# Designing a minibinder against a DUF559 protein

An arginine marks one edge of this site, offering a positive charge beside a stretch of helical surface rich in leucine and isoleucine. It belongs to the target, a DUF559 domain-containing protein from an unclassified Actinobaculum.

The target sequence, which may be one domain of the protein: MGRWASDAEQAVVTISSIMRQLIGTEPRQGHRVDGTLVRDDLQLKALLADILDGMGAKAGTIRARRRINLSSALCGSTGVSRLWWLLQLFGFPAPELQYPILTDTGLYFADFAWPEWRRIIELDRFDELEPSLTGDDVAEPLTRINSLRHQGWEVLHIRPQDLANHTRLVRRLQQFFPARAGVIPRLSRALL

The starting design, a 64-residue minibinder: MEKLYKEYEKFMEKEIKKLAKKVEKILKKKGFKTNNPDKLFQLLYFILSDEFYDEFEEFIKKIK

Backbone model:
Amino acid sequence: MGRWASDAEQAVVTISSIMRQLIGTEPRQGHRVDGTLVRDDLQLKALLADILDGMGAKAGTIRARRRINLSSALCGSTGVSRLWWLLQLFGFPAPELQYPILTDTGLYFADFAWPEWRRIIELDRFDELEPSLTGDDVAEPLTRINSLRHQGWEVLHIRPQDLANHTRLVRRLQQFFPARAGVIPRLSRALL
Amino acid sequence: MEKLYKEYEKFMEKEIKKLAKKVEKILKKKGFKTNNPDKLFQLLYFILSDEFYDEFEEFIKKIK
């Protein structure tokens, strides 16, 4: 894998972080209930795509379009951005990001959700010394897991260090989806 | 060769900075808060730098 594979991941992670800052909703991250962040993310990406469309469909412009599409202000951390990149690189089904789930014990926002299969992936962002980004909507980890599973969600927790071994990660991810999803992971070299 | 590469990087950054000013105006009209122009430059740099480097490498091939 060439130098550009590492540069592509760094670009997507950085673009996602900057998009979050440009939307100007960082103080509102604990107030995602009104959908403003999702709308602003879609509007920003559409605007950037329109600007690129005005520049023509050259090879580099095609890569620029991919990087916008592979990025999102809804990626709440570096780890989430990296997993989002890897899901796309290996051709997994497109998730919903920051997906709201209202339960008996609270409103939770899943890092990645596939509602049609009731699958959630959570990037382990919990540090015993550092709470989540939105302390107001954070429940105890066991309460969160139990509430989500009570509503029929399957939950997979991924740690940041799990992202390094791609072969193991891809195997875990494929096994996580139900057989009816027909997931067949394929490395997309065009994204490199 | 190193001087030419550095001169091209200056050109690329200047062009991306010009684009960032145009994009900033559009974002403000759409209601986005764009009070950090360095961030918009970085965004566009990470989106577009590969295109600029591909053009540079093509140019280098032609002058060899």

All structures and binding outcomes here come from computation, and none has been measured.

That arginine is the target's R63, and it forms salt bridges with D50 and D54 on the binder's second helix. The same helix lays L43, F46, I47 and L48 against the target's hydrophobic surface, while the first helix and the connecting loop cover the area around target I23, L44, L47 and I51. Each variant is made from the working design, meaning the best so far, and compared with it. Substitutions are always in the binder.

1. L43A, D50L and E51R, all on the second helix, together score below the starting design. No reliable pose emerges, so only the old contacts offer clues. Alanine is probably too short to replace leucine against target I15, I18 and L48, and leucine at 50 cannot form salt bridges with target R63 and R67. E51R also reverses a charge beside target G60. Any of these could contribute.

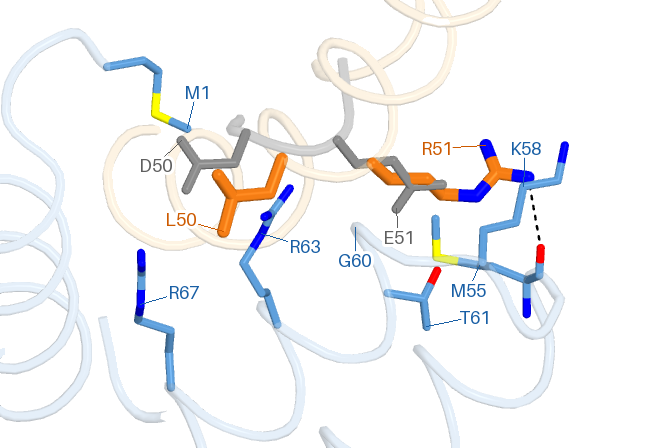
E51R and D50L near target G60, R63 and R67, with old side chains in gray, new ones in orange and target residues in blue. Throughout, dashed lines are the polar contacts of just the one model drawn; the discussion ignores those that don't recur across predictions.

2. With I26L, F32Y and L48Y, predicted binding is greatly reduced. The original residues all make nonpolar contacts: I26 on the first helix with target I51, F32 in the loop with target I23, Q43 and L44, and L48 on the second helix with target M55. Burying tyrosine hydroxyls here may be costly, but the binder's placement is too uncertain to check.

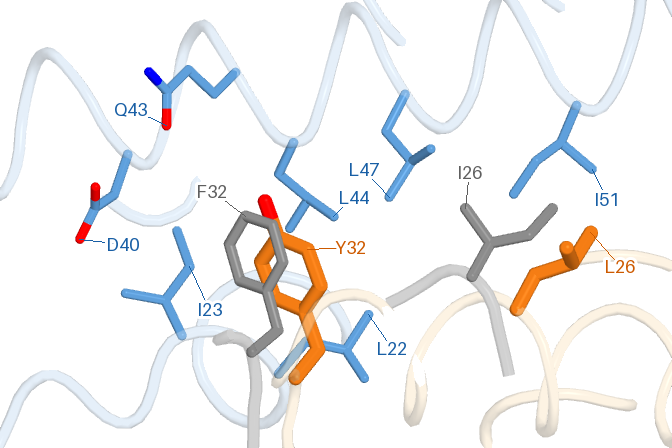
F32Y and I26L with target I23, Q43, L44, L47 and I51.

3. Combining L40I, L43F and D50N on the second helix reduces predicted binding. Binder L40 has no consistent partner in the starting design. Phenylalanine at 43 adds bulk where leucine meets target I15, I18 and L48, and asparagine at 50 removes the charge that pairs with the target's arginines. The modelled complex is unreliable, and the effects cannot be separated.

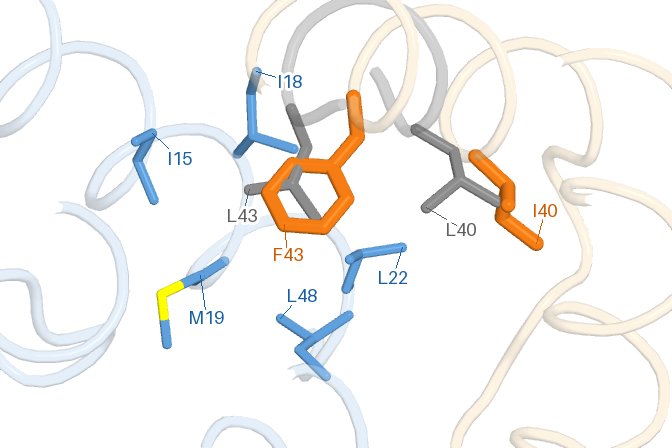
L43F and L40I with target I15, I18, L22 and L48.

4. The variant carrying L43K, D50F and E51D scores far below the starting design. It puts a charge at a hydrophobic contact, swaps a salt-bridging acid for an aromatic ring, and shortens the side chain next to target G60. The first two look like chemical mismatches, though there is no dependable structure to confirm it.

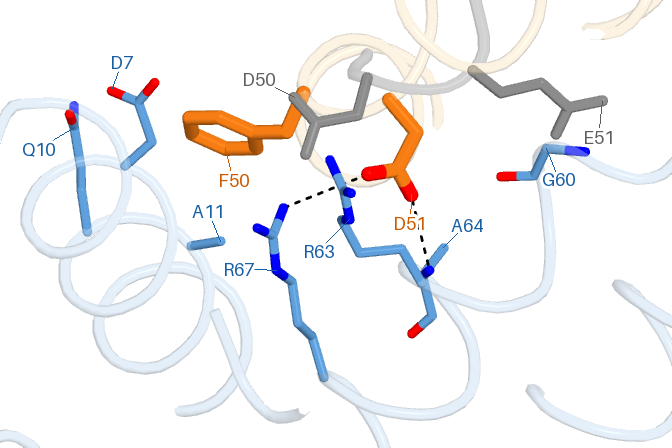
E51D and D50F with target A11, G60, R63, A64 and R67.

5. K33N, in the loop, greatly improves predicted binding. The lysine only grazes target L22 and I23. Asparagine rests against target L22, hydrogen bonds to the backbone of target Q21, and pairs its own backbone with that of L22. Elsewhere, binder L27 gains contact with target L22 and L44, and binder E51 gains a hydrogen bond to the backbone of target A64. A short amide suits an exposed backbone edge, and anchoring the loop may help seat both helices. K33N is carried forward.

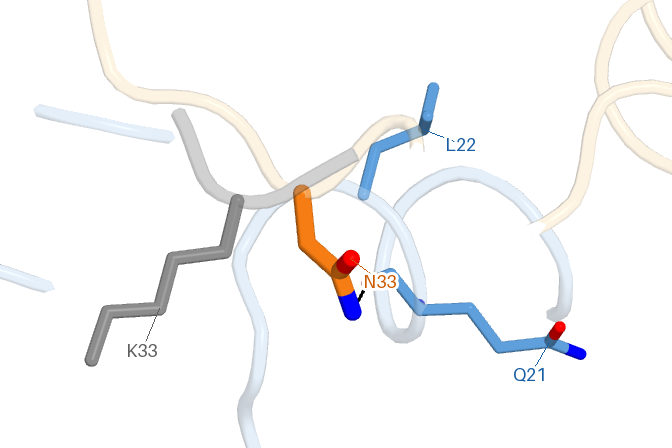
K33N beside target Q21 and L22.

6. K30L, on the first helix, scores below the new working design. Lysine lies against target L47, whereas leucine just brushes target Q43. Binder V23 and I26 lose target I51, and binder L27 loses target L22, although binder F32, I47 and E51 pick up contacts. Lysine's long, flexible chain may fit this edge better than a branched one, so K30 stays.

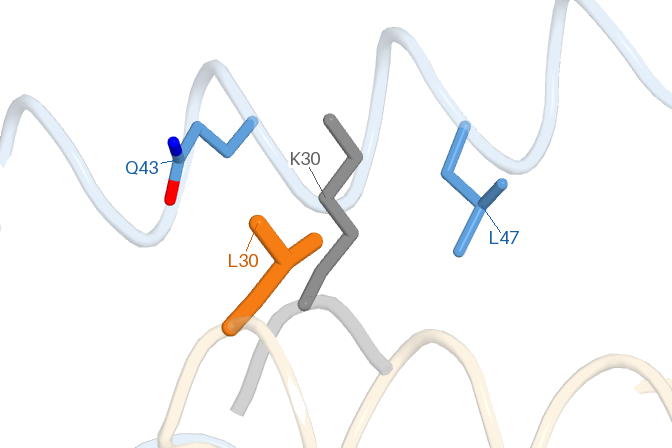
K30L with target Q43 and L47.

7. E15D, L43K and E51D together sharply reduce predicted binding. Binder E15, on the first helix, has no lasting contact to lose. Binder L43 sits among target I15, I18 and L48, and E51 now hydrogen bonds to the backbone of target I62, R63 and A64. With no trustworthy pose, either a buried charge or a shortened reach could explain the result.

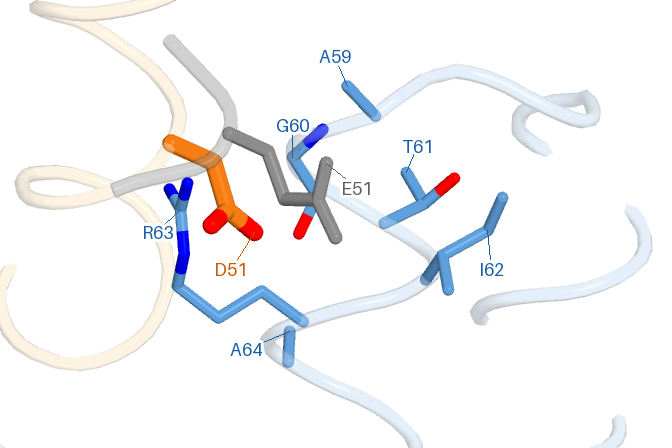
E51D beside the target segment from A59 to A64.

8. A variant with L27R, L48W and Y53K scores far below the working design. Arginine brings charge to a first-helix position that touches target L22, L44 and L47. On the second helix, tryptophan may crowd target L52 and M55, while Y53 has only a glancing contact with target G2 to give up. These are inferences from the old interface, since the new one is poorly defined.

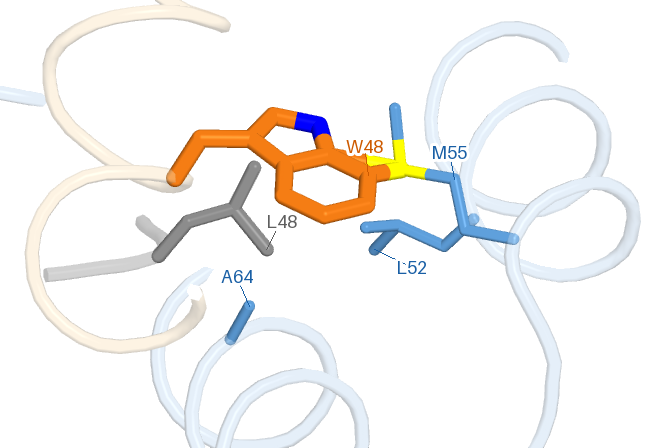
L48W with target L52, M55 and A64.

9. L43K alone greatly reduces predicted binding. The binder has no convincing placement, probably because target I15, I18 and L48 offer nothing to compensate for burying lysine's charge. This substitution could be enough to account for variant 7, and it likely contributes to variant 4.

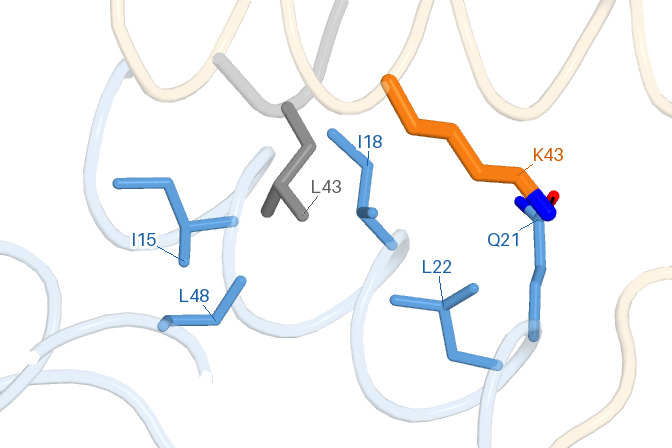
L43K with target I15, I18, Q21, L22 and L48.

10. E51D alone leaves predicted binding essentially unchanged. Aspartate still touches target G60 and T61 and keeps the hydrogen bond to the A64 backbone, but loses those to I62 and R63. Meanwhile, binder Q42 gains contact with target T14 and I18. Either acid seems able to engage this stretch of backbone, which makes E51D an unlikely cause of the drop in variant 7. The working design keeps E51.

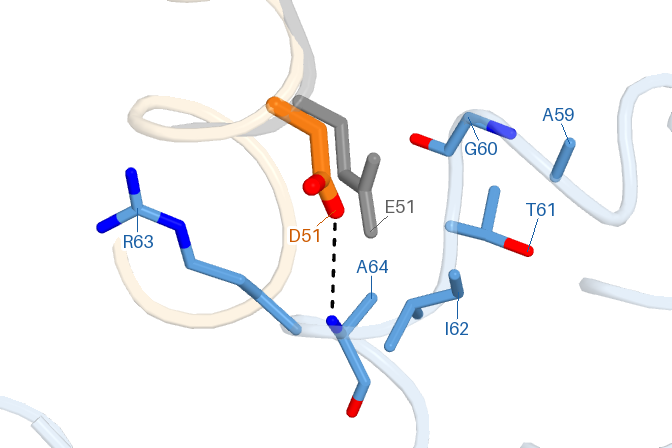
E51D with target G60, T61, I62, R63 and A64.

11. L43F by itself scores far below the working design. The ring touches the same target residues as leucine, I15, I18 and L48, but nearby contacts disappear: binder L27 loses target L44, binder K39 loses target I18, and binder F46 loses target I15. The larger, flatter side chain may prop the surfaces apart, suggesting that shape matters here as well as hydrophobicity.

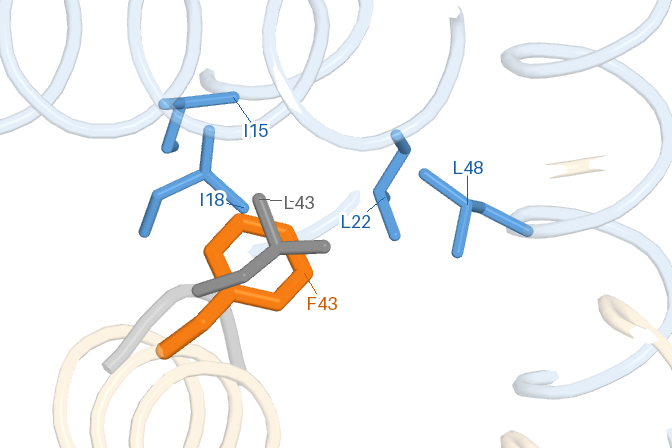
L43F with target I15, I18, L22 and L48.

12. With L27I, on the first helix, predicted binding is greatly reduced. Leucine reaches target L22, L44 and L47, while isoleucine only skims L47. In the binder's loop, F32 loses target L22 and I23, and N33 loses its hydrogen bond to target Q21. Binder I26 and K30 now meet the target's own D50, with K30 forming a salt bridge. Isoleucine branches closer to the backbone, and that difference appears sufficient to unseat this end of the interface.

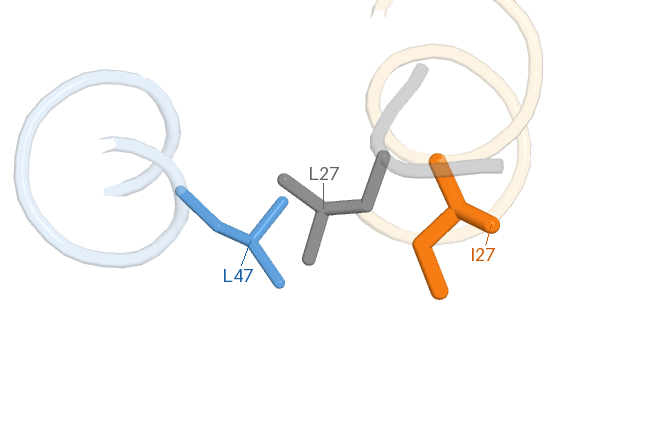
L27I near target L47, with the old binder overlaid on the new pose.

13. V23L, F52Y and E55M together score above the working design. On the first helix, leucine at 23 keeps valine's contact with target I51 and also reaches target L48. On the second, tyrosine at 52 meets target M55, where phenylalanine had no regular partner. Binder position 55 makes no stable contact before or after. Nearby, binder I26 moves from target I51 to L47, binder K22 picks up I51, and binder K30 lets go of L47. Fuller hydrophobic coverage is a plausible explanation, but no substitution can be credited alone. All three are carried forward.

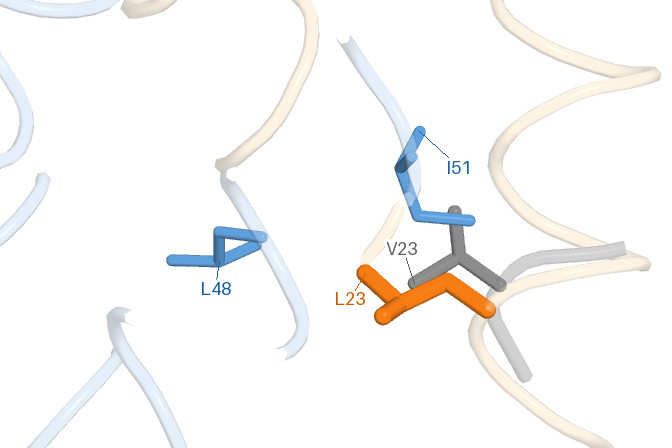
V23L with target L48 and I51.

14. K39E, L43K and D54E, all on the second helix, sharply reduce predicted binding. Glutamate at 39 loses the contact with target I18, while glutamate at 54 preserves the salt bridge to target R63. Lysine at 43 leaves target I15 and lies against I18, Q21 and L22, hydrogen bonding to Q21. The whole binder shifts, and its L23, L27 and F32 lose target L48, L44 and L22 respectively. This fits a lysine escaping toward a polar partner, though the other substitutions may contribute.

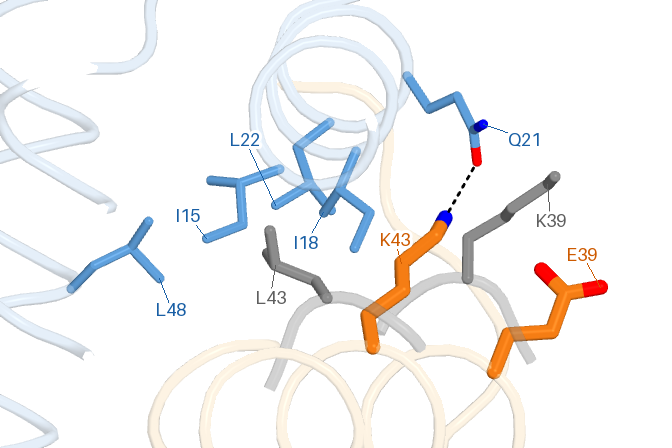
L43K and K39E with target I15, I18, Q21 and L22.

15. L43Y scores far below the working design. Leucine here nestles against target I15 and I18, and with tyrosine the complex cannot be modelled with confidence. Tyrosine presumably repeats the crowding of phenylalanine and adds a hydroxyl that is hard to satisfy in nonpolar surroundings.

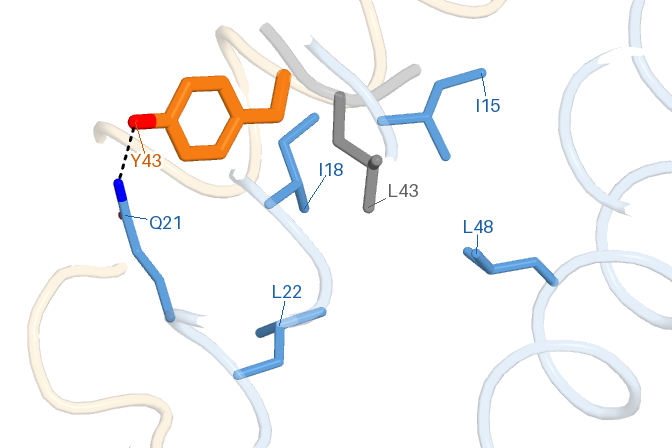
L43Y with target I15, I18, Q21, L22 and L48.

The best design overall is variant 13, which carries V23L, K33N, F52Y and E55M. It scores far above the start, and its interface is predicted with confidence.

Its sequence: MEKLYKEYEKFMEKEIKKLAKKLEKILKKKGFNTNNPDKLFQLLYFILSDEYYDMFEEFIKKIK

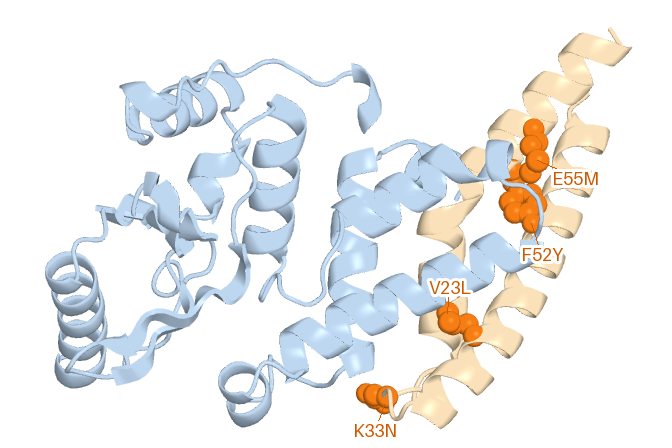
The final complex, with the target in pale blue, the binder in pale orange and the side chains changed by V23L, K33N, F52Y and E55M as orange spheres.

Against this target, the predictions favor a closely fitted hydrophobic core. The clearest preferences are for leucine at binder position 43, facing target I15 and I18, and leucine at 27, facing target L22 and L44. Binder F32, F46, I47 and L48 complete that surface, and L23 and Y52 extend it, though none of these is tested alone.

Around the core, the predictions favor polar anchors. Asparagine at binder position 33 holds the backbone of target Q21 and L22, and either glutamate or aspartate at 51 engages the backbone at target A64. Binder D50 and D54 pair with target R67 and R63, so acids there look worth keeping, although their individual contributions are unknown.

The substitutions to avoid, by these predictions, are lysine or an aromatic ring at binder position 43, isoleucine at 27, and leucine in place of lysine at 30. Hydrophobicity alone is not enough for good predicted binding here, because each side chain also needs the shape and reach to suit its patch of the target.